A nanobody against a PqqD family protein from Rhodothermales

The surface that the starting nanobody covered on this PqqD family protein had two parts: an extended stretch at the N-terminus, and the face of a C-terminal helix bearing small alanines, a tryptophan and acidic side chains.

Target sequence: MPTTLPPDTPLRRSDRAMHADVNGTAVMLDVEGGQYYGLNEVGTHIWGLLDAPATPAEIAADLPRHFAVEPAEAEAATWAFLADLLDRGMIEPA

Starting nanobody: QVQLQESGGGLVQAGGSLRLSCAASGSTIEDLTIGWYRQAPGKQREFVAISSKRYIISAGSVKGRFTISRDNAKNTVYLQMNSLEPEDTAVYYCNVYKDENAYWGQGTQVTVSA

Residues are numbered sequentially along each chain, without an antibody numbering scheme. In the binder's CDR2, R54 and I56 paired backbone to backbone with the target's N-terminal stretch at T3 and L5, while S52, K53 and R54 hydrogen-bonded to target D87. The binder's framework residues Y37, F47 and W104 lay against the helix around target E75, A76 and W79.

All structures here were predicted, and every verdict on binding was computed from their interfaces rather than measured. Each variant was made from the best design so far, called the baseline, and compared with it.

Variant 1. With S51→V, Y55→N and I57→K, computed binding went down sharply. Binder Y55 had rested on target T3, L5 and L86, and I57 on target L5 and W79, while S51 only grazed target P2. No reliable complex emerged. Polar side chains probably suited this greasy patch poorly, though the swaps were not separated.

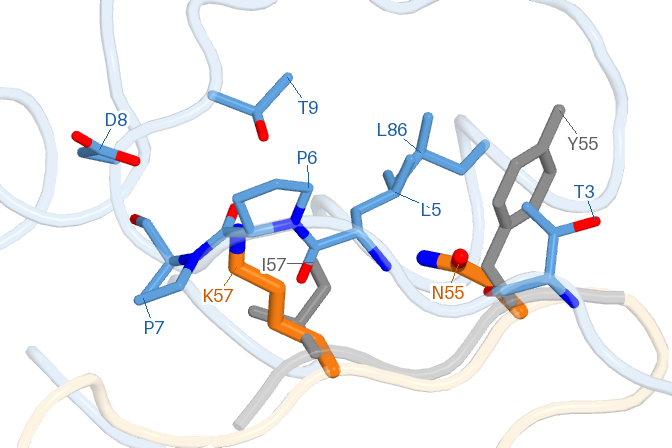
I57→K and Y55→N overlaid on the baseline pose near target T3, L5, P7 and L86, with old side chains gray, new ones orange and target residues blue. Each close-up shows one of several predicted models, with close polar atoms joined by dashes; the discussion ignores those that don't recur across predictions.

Variant 2. The pair K53→T and R54→M scored far below the baseline. Both old residues had bonded to target D87 through their backbones, and R54 also lay against it. The variant could not be placed with confidence. Removing two positive charges beside an acidic residue may have been costly.

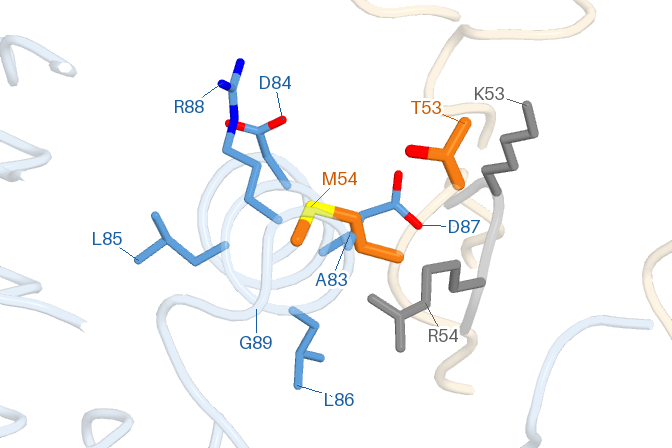
R54→M and K53→T overlaid on the baseline pose beside target A83 through G89.

Variant 3. The single swap S52→H was predicted to be harmful. The binder's serine had fitted against target A83 and hydrogen-bonded to D87. An imidazole ring may be too bulky for that niche, although its position remained uncertain.

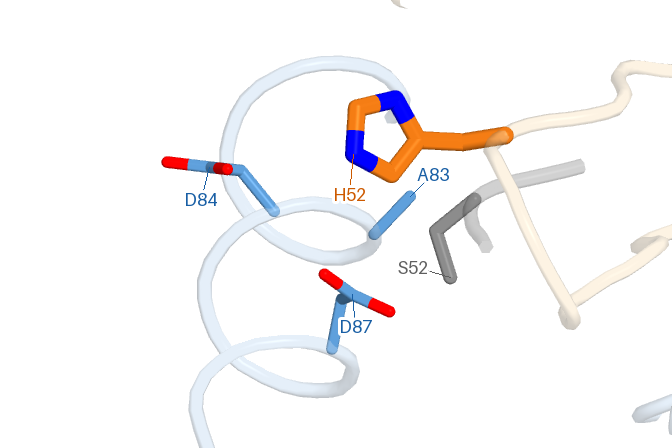
S52→H with target A83, D84 and D87.

Variant 4. Together, K53→P and S58→N were predicted to be harmless, without earning a place in the baseline. Proline, which lacks an amide hydrogen, gave up the backbone bond to target D87 but leaned on that residue instead. Binder position 58 stayed at the margin. The lysine itself thus seemed dispensable.

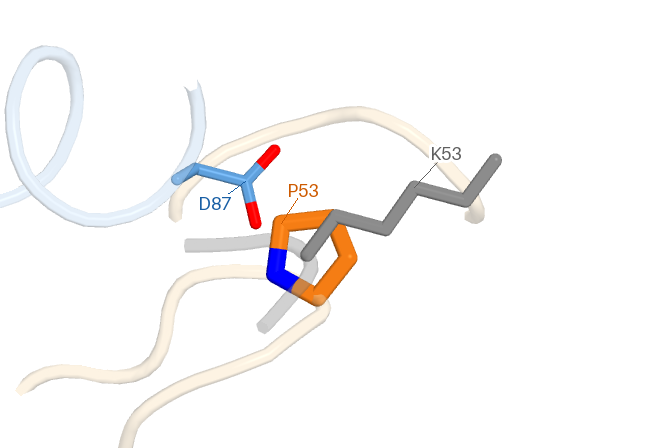
K53→P beside target D87.

Variant 5. Y55→M and I57→M were expected to reduce affinity. Binder M55 kept target L5 and L86 but exchanged T3 for A83, and M57 added target P7 and P56. Elsewhere, the binder gained contacts with target W79 and N40, while its S52 and I56 lost their packing against target A83 and T4, respectively. These mixed changes offered no clear explanation, though flexible methionine may have replaced the aromatic ring poorly.

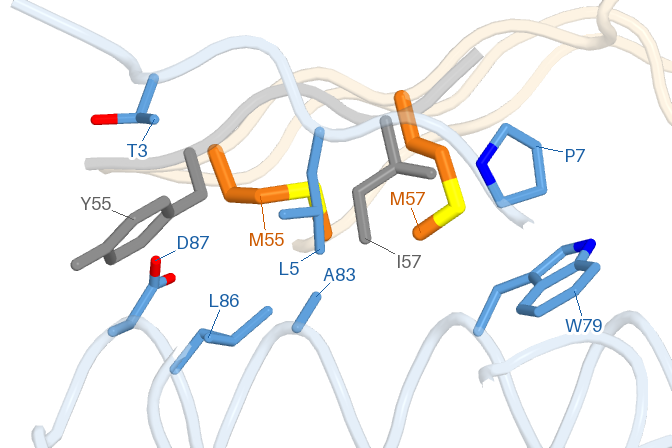
Y55→M and I57→M among target T3, L5, P7, W79, A83 and L86.

Variant 6. Computed binding dropped steeply after I34→L and Y97→D. Binder I34 had no lasting contact with the target, whereas Y97 had covered target A80. No dependable pose was found. Aspartate plausibly removed that cover and brought negative charge toward an acidic helix, though an internal effect of L34 could not be excluded.

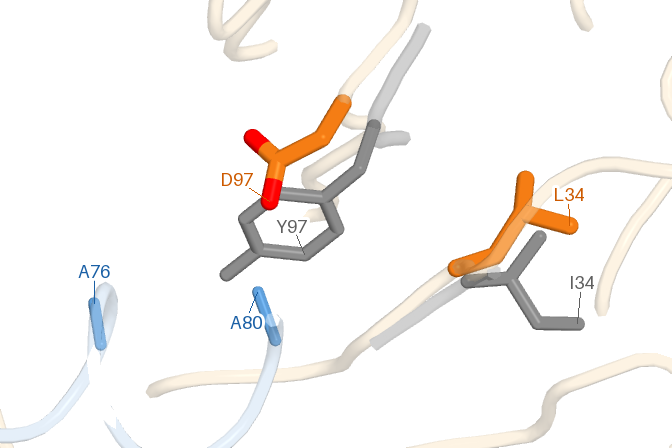
Y97→D and I34→L overlaid on the baseline pose, with target A76 and A80.

Variant 7. The combination I50→R, S51→D and Y55→D was predicted to be very harmful. Binder I50 had sat on target W79, and Y55 against target T3, L5 and L86. The new arrangement was uncertain, but burying charges on these largely nonpolar surfaces would probably carry a high desolvation cost.

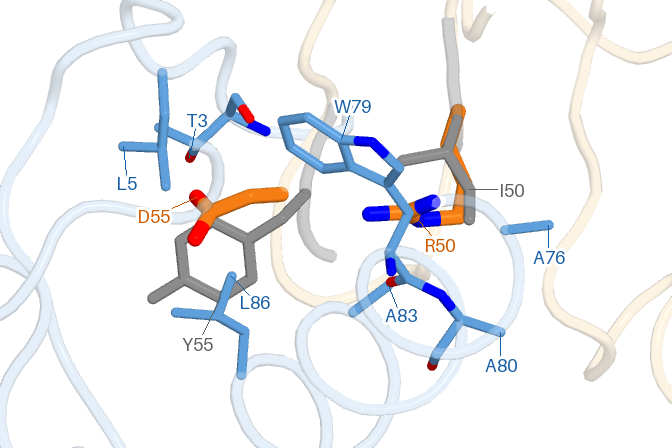
Y55→D and I50→R overlaid on the baseline pose near target T3, L5, W79 and L86.

Variant 8. K53→H with E100→Q scored above the baseline, and both swaps were carried forward. Binder H53 preserved the backbone bond to target D87. Where E100 had made no stable contact, Q100 hydrogen-bonded to the backbone of target G38 and N40 and nestled against L39 and N40. An amide can donate hydrogen bonds as well as accept them, so this new foothold was the likelier source of the gain.

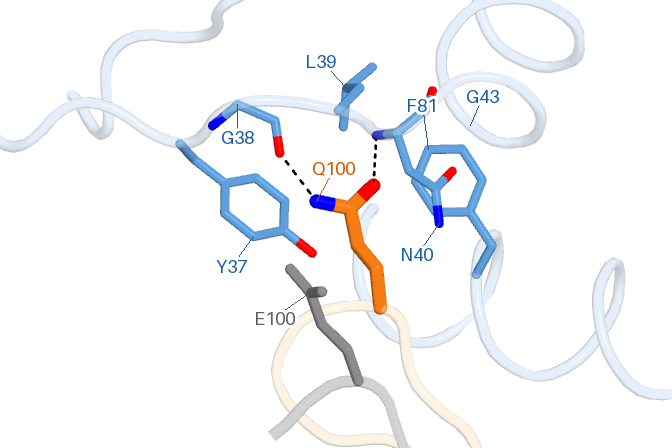
E100→Q with target Y37, G38, L39 and N40.

Variant 9. T33→V was expected to enhance affinity greatly, and it entered the baseline. The binder's threonine, in CDR1, had only brushed target A80, A83 and D84; valine settled against A83 and D84. The two side chains are similar in size, so the benefit probably came from placing a methyl group where a hydroxyl had been poorly satisfied.

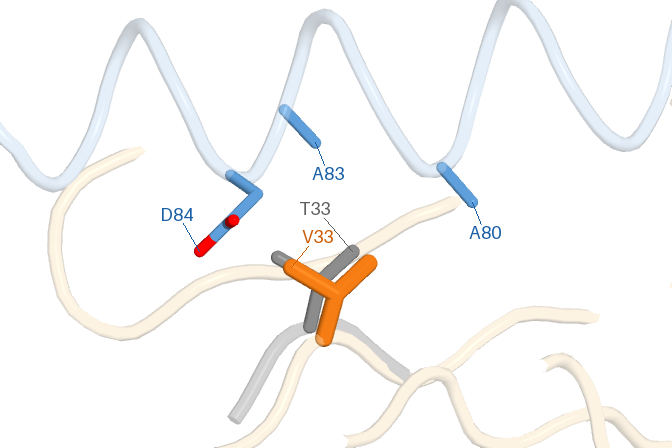
T33→V facing target A80, A83 and D84.

Variant 10. With S52→A and I57→Y, the design scored far below the baseline. Alanine removed the hydroxyl that had bonded to target D87, and tyrosine put a large ring where isoleucine had met target L5, P7 and W79. Either the lost bond or crowding could have been responsible; the modelled pose was too uncertain to say.

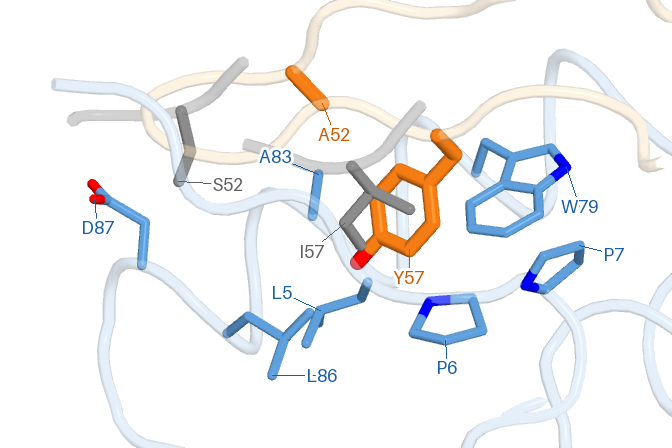
I57→Y and S52→A with target L5, P7, W79, A83 and D87.

Variant 11. E30→S left computed binding essentially unchanged and was not kept. Neither side chain at this CDR1 position made a persistent contact with the target.

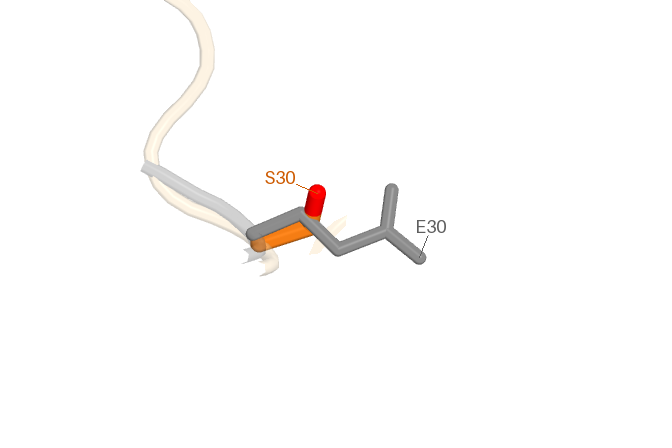
E30→S, with no target residue near enough to be drawn.

Variant 12. H53→G and Q100→N were expected to reduce affinity severely. Binder G53 still bonded to target D87, but N100 lost the hold that glutamine had on target Y37 through N40. Asparagine carries the same amide on a chain one carbon shorter, suggesting that reach mattered. Glycine may also have loosened CDR2.

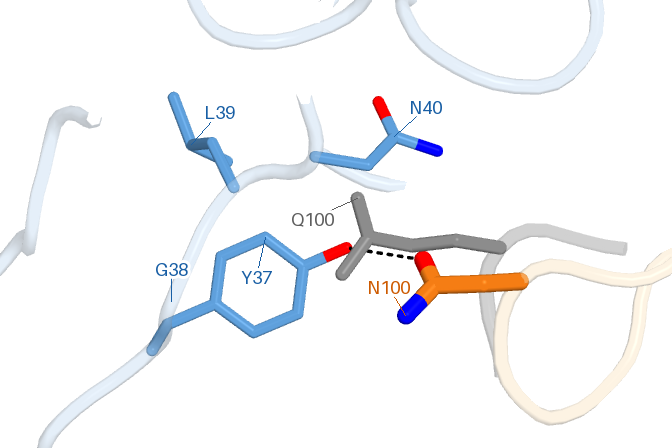
Q100→N beside target Y37 through N40.

Variant 13. The swaps L32→N, H53→R and S58→Y scored about level with the baseline, which stood. Binder position 32 stayed out of contact, R53 lay against target D87, and Y58 reached target T4, while binder I57 slipped off target L5. The added contacts brought no evident net benefit.

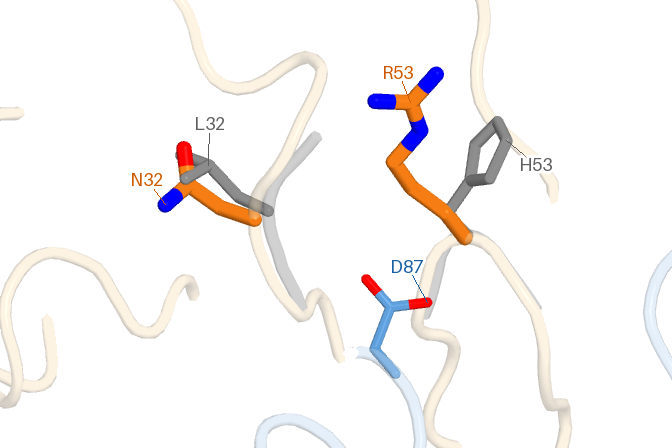
H53→R and L32→N, with target D87.

Variant 14. T28→V, D31→N and S58→Y were predicted to be harmless but no improvement, and none was retained. Binder V28 remained away from the target, N31 skimmed target D87, and Y58 again met target T4. These peripheral positions appeared to matter little.

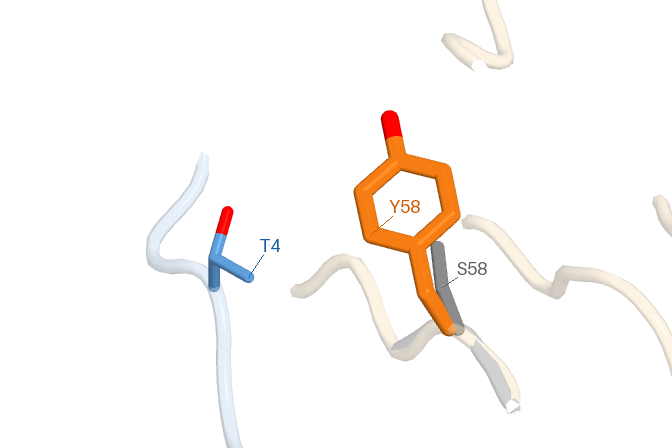
S58→Y next to target T4.

Variant 15. With H53→R, I57→A and A102→L, computed binding went up, and all three joined the baseline. Binder L102 reached target A76 and A80, where alanine had made no stable contact. The smaller A57 kept target W79 but released L5 and P7, while binder I56 regained target T4 and R53 maintained the backbone bond to target D87. Leucine covering two small helix residues was a plausible cause, although no swap was tested alone.

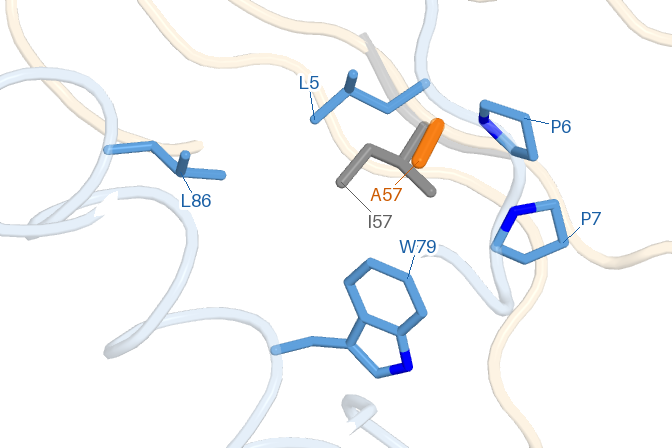
I57→A among target L5, P7, W79 and L86.

Variant 16. I50→V made little difference to computed binding and was not adopted. Valine kept the contact with target W79 and lost that with A83, suggesting that the extra carbon of isoleucine contributed little.

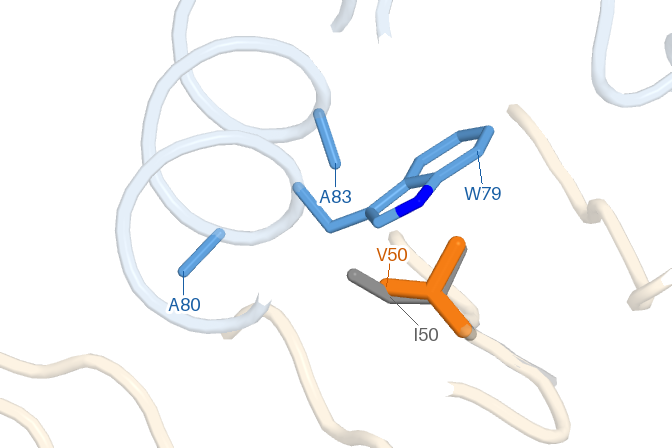
I50→V with target W79, A80 and A83.

The best design was variant 15, which carried T33→V, K53→R, I57→A, E100→Q and A102→L relative to the start. It scored far above the starting nanobody, and its interface was predicted with confidence.

Final nanobody: QVQLQESGGGLVQAGGSLRLSCAASGSTIEDLVIGWYRQAPGKQREFVAISSRRYIASAGSVKGRFTISRDNAKNTVYLQMNSLEPEDTAVYYCNVYKDQNLYWGQGTQVTVSA

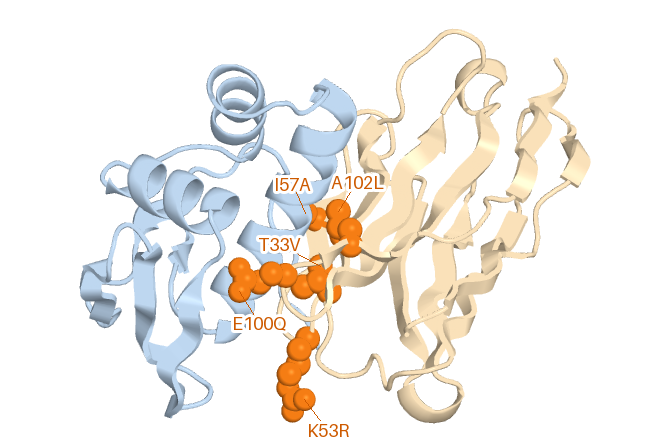
The whole final complex, with the target pale blue, the binder pale orange and side chains that differ from the start as orange spheres.

The predictions favored a binder that covered the target's helix with nonpolar side chains. Valine at binder position 33, against target A83 and D84, was the only gain traced to a single swap. Isoleucine or valine at 50 suited target W79, while binder Y97 and L102 covered target A80 and framework aromatics met target A76 and W79. At binder position 100, the long neutral amide of glutamine appeared best suited to reach the backbone of target G38 and N40.

In CDR2, the favored pattern kept a small hydrogen-bonding serine at 52 for target D87, tyrosine at 55 against target L5 and L86, and the backbone pairing of R54 and I56 with the target's N-terminus. Binder R54 also formed a salt bridge with target E32 in the final model. Binder positions 53 and 58 tolerated several side chains, and 57 accepted isoleucine or alanine. The predictions argued against histidine at 52 and, with less certainty because the swaps came in groups, against charges at 50, 55, 57 or 97, a large ring at 57, loss of S52 or R54, and a shorter amide at 100.